Q: How does a nanobody grip a site where an exposed strand edge and hydrophobic side chains lie beside an acidic helix? The target is the protein with UniProt accession O13800.

Target sequence: MNQVTQFSGNSANLMLYWILKSYYSRFDRIMWIDTLGTFNPAALPLPCLEKTMLVRSFDAQGLKDAVDELESNLKSSEDQAYALCIDSFSNPIGLLMAQGNISFAHAFMMTLGRKCRILTRKFRLAVYLSTSLVYIKQLHLSKPALGNSWPFCLDHSYILEDQQHNKCLVHCNQSRKDLLGCSQLFLLLKGSFTHEYLTIDFYNGTPVSVSSKLHVSPSLYHSSTLNSPS

Starting nanobody: DVQLVESGGGLVQPGGSLRLSCAASGFTFSSYAVGWFRQAPGKEREFIGAIFSRGNNDFYAVSEYGRFTISRDNSKNTLYLQMNSLRPEDTAVYYCAAKYGTWLSFYEDYDYWGQGTLVTVSS

This is the structural model for those sequences.
């Protein structure tokens, strides 16, 4: 909570649904900004949907206006927690860049990203973004869209790489200048909204083991339990 | 003088579809959030969904999975509810309501209410 988190890739929206399905009880109000027209209300439990305001915004100004609308409704209260999901952040920004004035589009993007981050500091707000990947032929790799300055607006960035057999590999992707501080790797069943999660052990920012654990009813209830999957 | 007038209610068979309209007058329709509620006999009035439009954005709040679609036509000052796959438990009086402001509410704190239109889904 109080963070800006990006998920990049073709399956990034599934991660947004998974987060809300798993954690909607932690939020009093949720805004979902749908820039692609693809929001599926059946992907969320009814109690989650009942606290969700859906916004359809198909251009960069609409995206900004939706964030401004959220801001006007936020309250500074220890008992008021909010989530903002944007699926996709990169689409309307990409359309703005395609209009030819790249400097304006970049400034618009950075201003909006900074605003999102300021809001997470001022209020109990979590922000989750989806973005596309772009393939860089000269480097034979894919990276998140929106260029090299965009990661400075983010607290966390993850890349989702689709695998065969309905699986999705997730990498922690912070700025290359910050990469030594984070590397997370876990497997997510594509198209599933199960309560499965992964535990990743780190040494010096490198994952050394990955395990999966189904979220089942606890057979063990102890006050001294050290595991806190949160 | 503000008025909200629902129409389009009636008798429909289970599995059928119905489109309700709410004609608004006496206020600047585009400045209000507008929504639908329903009240079955002996039950509390419940929220169905609402829409607020500003610029090129539509803001939605919904409490129902997929069978009902809310839309508005500001040029006609009209709010719509498209109901598909109707069930006997959808039998209720359907109300439209309007609220000045920008945040959509699941509660009955709307400023103006229509008189309601009866929808009966007979088994």

A: It has to satisfy backbone hydrogen bonds, nonpolar surface and charge together. Every structure here is computed, and the verdicts on binding come from scoring those modelled interfaces, not from measurement. Numbering is sequential along each chain, with no antibody scheme.

At the start, binder D58 and Y60 pair backbone to backbone with target R56 and L54. Binder F59 and W103 cover target M31 and M53, while binder R54 forms a salt bridge with target E69.

Q: What does F52N do in CDR2?

A: Predicted affinity is about unchanged, so the start remains the running best. The phenylalanine grazes target E69, and the asparagine grazes D65 instead. The pose shifts, moving binder R54's salt bridge from target E69 to D65, which may be an even trade.

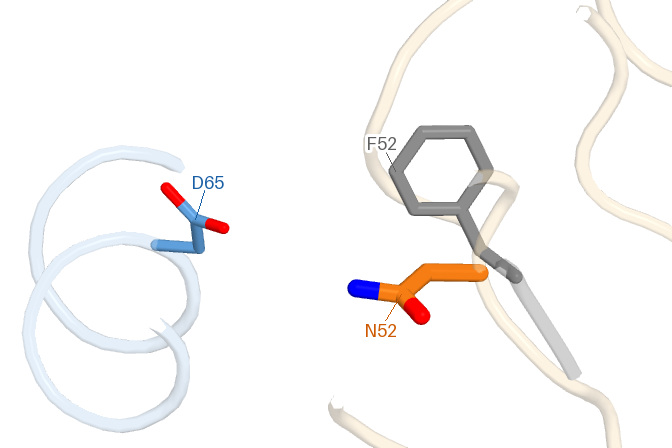
F52N near target D65, with the old side chain gray, the new one orange and target residues blue. Only one of the repeated predictions is pictured each time, with dashes for its possible hydrogen bonds; the description keeps to bonds found in a majority of the models.

Q: And N56E/L104P, in CDR2 and CDR3?

A: This variant is a poorer predicted binder and is dropped. Binder N56 brushes target R56 and D59, whereas glutamate finds no steady partner. Proline rests on target M53 as leucine does. In the shifted pose, binder R54 loses its salt bridge and binder N57 its hydrogen bond to target S57. An acid near target D59 or a stiffer CDR3 could be responsible.

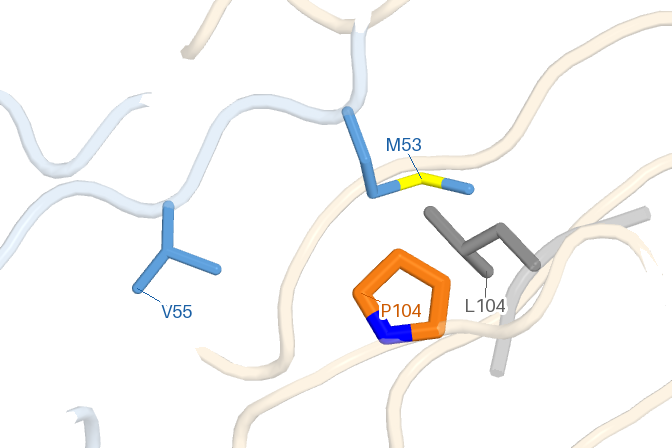
L104P with target M53 and V55.

Q: What about F52R?

A: Predicted affinity falls sharply, and the edit is rejected. In place of phenylalanine's light touch on target E69, there is no reliable pose to inspect, so contacts cannot explain the loss.

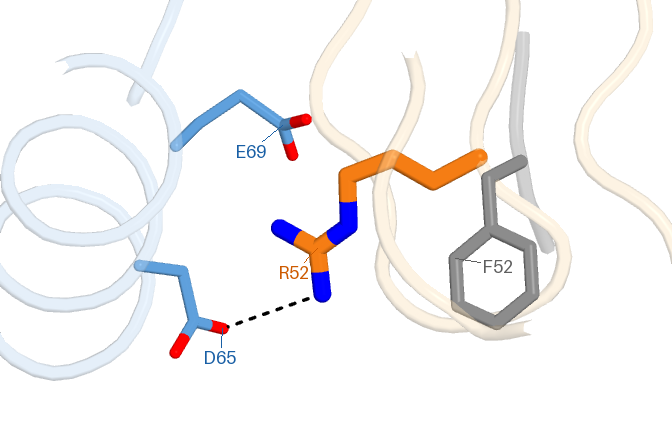
F52R with target D65 and E69.

Q: How does F52T fare?

A: It is slightly superior by the score and becomes the running best. Threonine gives up the touch on target E69 and makes no steady contact itself. The pose shifts: binder F47 settles on target M53, and binder D58 forms a salt bridge with target R56, although binder R54 and T102 lose their polar links to target E69. The small benefit probably comes from this repositioning.

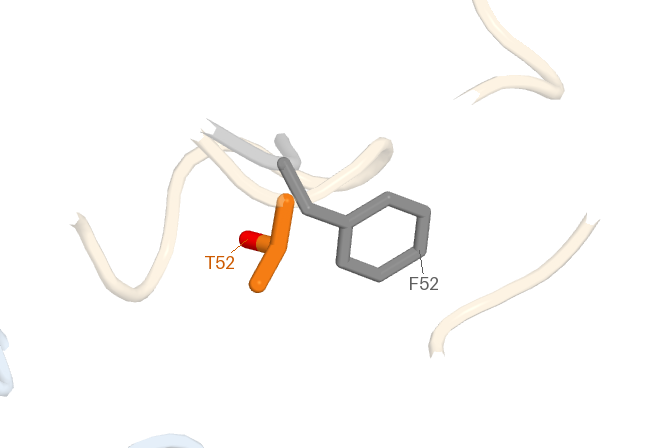
F52T, with no target residue near enough to draw.

Q: What happens with Y107Q in CDR3?

A: Predicted affinity holds about level, and tyrosine stays. Its ring lies against target R29, with which it also hydrogen-bonds, while glutamine has no lasting contact. Binder L104 gains packing on target M31 and V55, perhaps compensating.

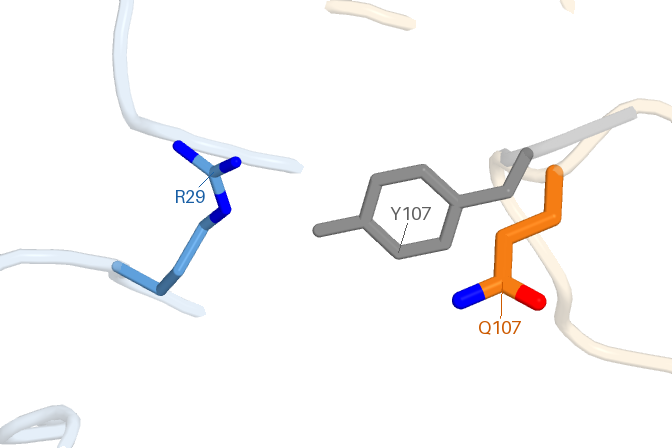
Y107Q with target R29.

Q: And S105L, in the same loop?

A: By the model, it is about as likely to bind, so it is not kept. Serine only skims target E69, whereas the leucine residue hydrogen-bonds to it through the backbone. Binder F106 and Y107 also gain hydrogen bonds to the target helix, yet the added contacts bring no clear advantage.

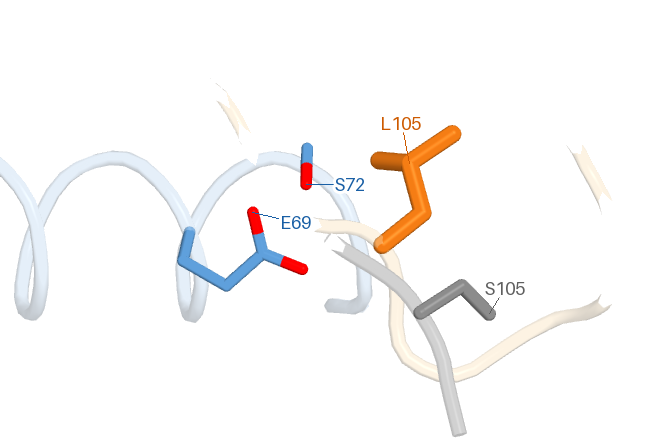
S105L with target E69 and S72.

Q: What does S105M give?

A: Predicted affinity rises, and S105M joins F52T in the running best. Methionine makes only glancing contact with target E69, as serine does, and with N73. Its flexible, unbranched chain may fit more easily than leucine's, but the contacts leave the gain unexplained.

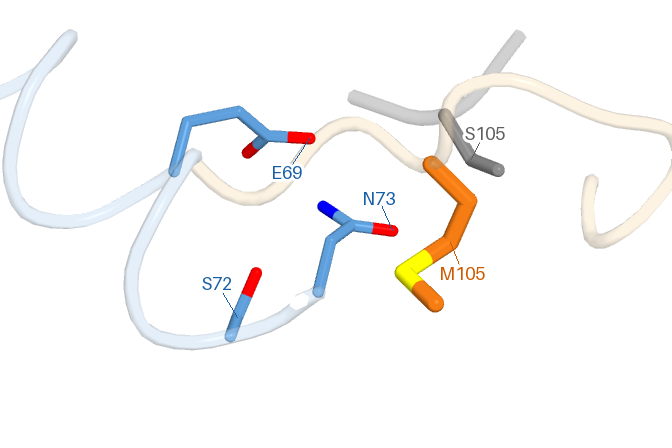
S105M with target E69, S72 and N73.

Q: On that background, what about Y107H?

A: The score hardly moves, and the running best stands. Tyrosine now just reaches target N73, and histidine has no steady partner. Elsewhere, binder M105 meets target M31 and binder F106 meets target R29. Together with Y107Q, this suggests that position 107 contributes little.

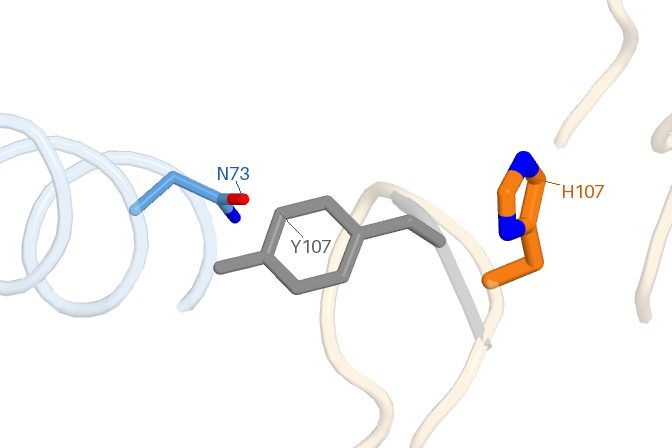
Y107H with target N73.

Q: How does W103K in CDR3 turn out?

A: It is a better predicted binder and is carried forward. In the preceding pose, tryptophan leans on target E69. Lysine lies against target S72 and hydrogen-bonds to E69 through its backbone, while binder M105 gains packing on target M31. A positive charge may suit the acidic helix, but no salt bridge appears, and removing the bulky ring may simply let the loop settle.

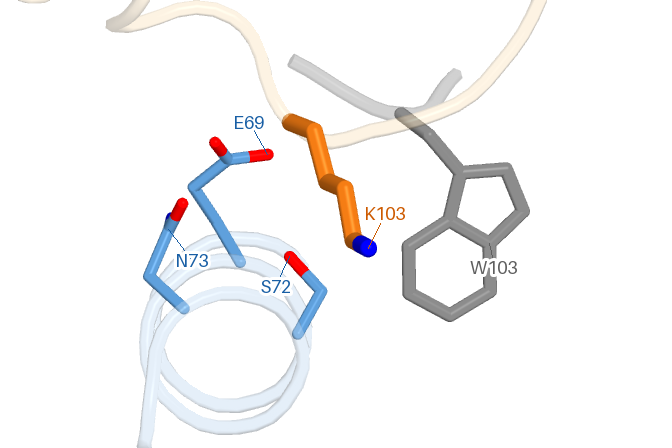
W103K with target E69, S72 and N73.

Q: What is the effect of N57E/D58M in CDR2?

A: Predicted affinity decreases greatly, so neither edit is kept. Like asparagine, glutamate at 57 contacts target V55 and G62 and hydrogen-bonds to S57, but it also brings a negative charge close to target D65. Methionine at 58 retains the backbone pairing with target R56 and the packing on R56 and F58, but cannot form aspartate's salt bridge. Binder N56 also loses its hydrogen bond to target D65. Repulsion and the missing bridge are both plausible causes, and this pair cannot separate them.

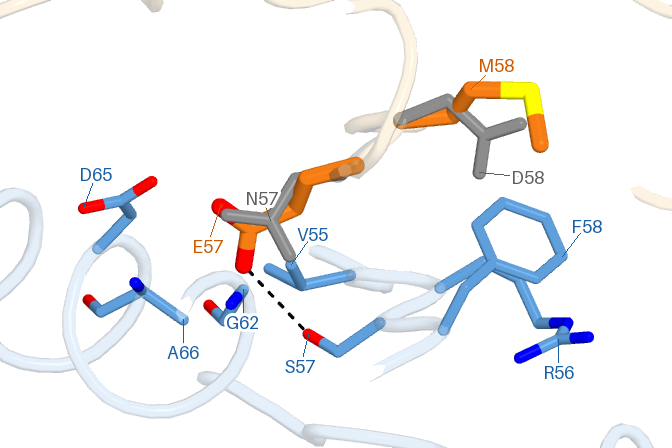
N57E/D58M with target V55, R56, S57, F58, G62, D65 and A66.

Q: And M105R?

A: The variant is less likely to bind, by the model, and methionine stays. In the running best, methionine nestles against target M31, M53 and N73. Arginine instead hydrogen-bonds to target S76 and, through its backbone, to E69. Binder F106 takes over the two target methionines, while binder K103 loses its hold on target E69 and S72. A charged side chain seems ill suited to that nonpolar patch, which may force the loop to rearrange.

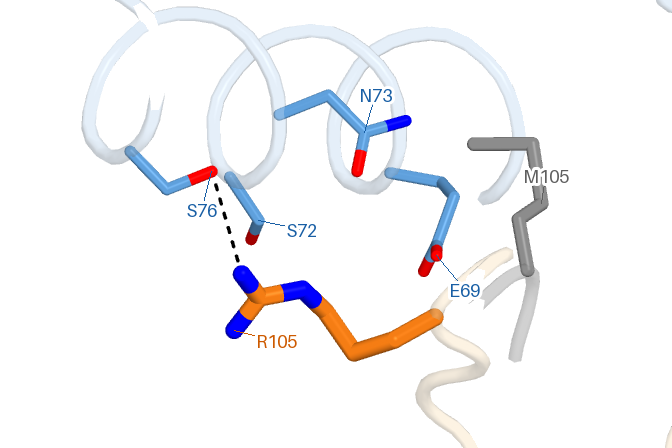
M105R with target E69, S72, N73 and S76.

Q: What about N57T/D58E?

A: Predicted affinity increases, and both edits enter the running best. Threonine gives up asparagine's hydrogen bonds to target S57 and G62 and sits against D65 without adding charge. Glutamate at 58 preserves the backbone pairing and salt bridge with target R56, along with packing on F58. Binder T52, F59 and Y60 gain packing on target D65, A66 and R56, respectively, though binder M105 leaves target M31. A snugger CDR2 may outweigh the lost bonds, but neither edit can take the credit alone.

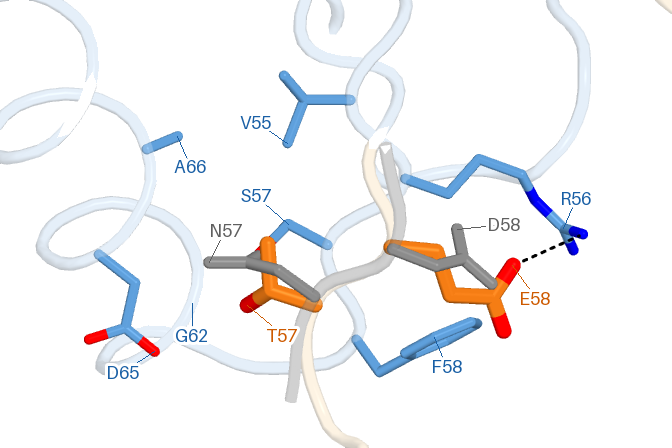
N57T/D58E with target V55, R56, S57, F58, G62, D65 and A66.

Q: How does T52N/N56H in CDR2 compare?

A: It is roughly equal by the score and is not adopted. Asparagine at 52 replaces threonine's packing on target D65 with a hydrogen bond. Histidine at 56 keeps a hydrogen bond to target D59, loses the one to D65, and moves its backbone bond from target F58 to S57. These exchanges may cancel out.

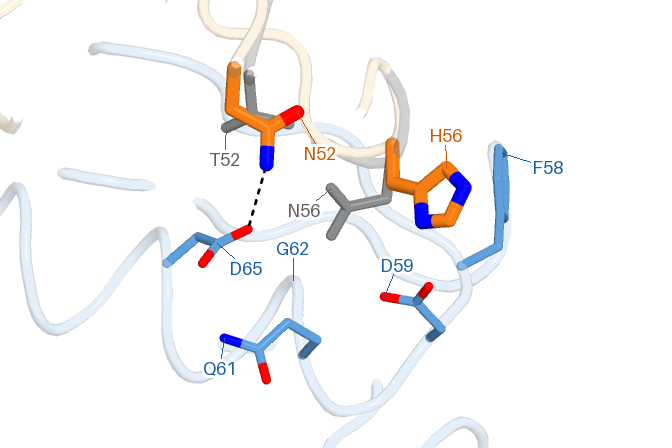
T52N/N56H with target F58, D59, Q61, G62 and D65.

Q: And N56R/K103N, spanning CDR2 and CDR3?

A: Predicted affinity falls, leaving the running best in place. Arginine forms a salt bridge with target D59 but forfeits asparagine's hydrogen bonds to target F58 and D65. Asparagine at 103 keeps lysine's contacts and adds hydrogen bonds to target N73 and S76. In the binder framework, V62 loses its packing on target L49, T52 and M53, and binder E64 approaches the like charge of target E50. Those distant costs may exceed the local gains, though which edit causes them is unclear.

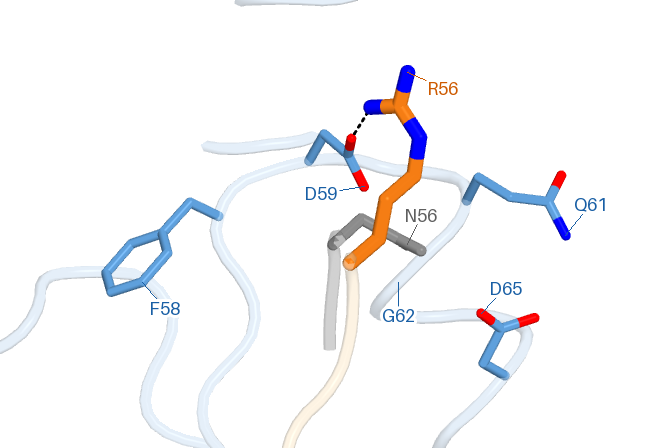
N56R with target F58, D59, Q61, G62 and D65.

Q: Which design is best overall?

A: The one carrying F52T/N57T/D58E/W103K/S105M. It is a far better predicted binder than the start, with a confidently modelled interface.

Its sequence: DVQLVESGGGLVQPGGSLRLSCAASGFTFSSYAVGWFRQAPGKEREFIGAITSRGNTEFYAVSEYGRFTISRDNSKNTLYLQMNSLRPEDTAVYYCAAKYGTKLMFYEDYDYWGQGTLVTVSS

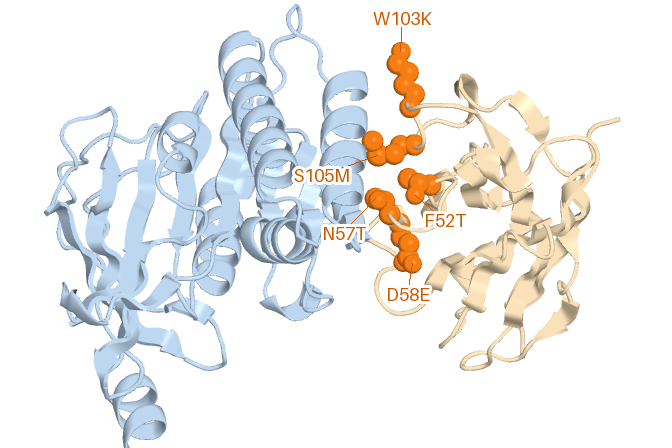
The final complex, with the target pale blue, the binder pale orange and side chains that differ from the start as orange spheres.

Q: What does this target want from a binder?

A: The predictions favor backbone pairing along the target's strand and adjoining loop, with binder N56, E58, Y60 and V62 meeting target F58, R56, L54 and T52. Nonpolar binder residues flank this pairing: F47 and M105 on target M53, F59 on target V55 and A66, and V62 around target L49.

In CDR2, they favor small neutral side chains at 52 and 57 beside target D65, a neutral hydrogen-bonding one at 56, and an acid at 58 for target R56, though the evidence at 56 to 58 comes from paired edits. In CDR3, they favor lysine over tryptophan at 103 and methionine at 105, with the backbone of 103 and 104 bonding to target E69. Binder position 107 appears tolerant.

They disfavor arginine at binder 52 or 105, despite the acidic helix nearby, as well as the pairs N56E/L104P and N56R/K103N. They also weigh heavily against placing an acid beside target D65 while removing the one that pairs with target R56.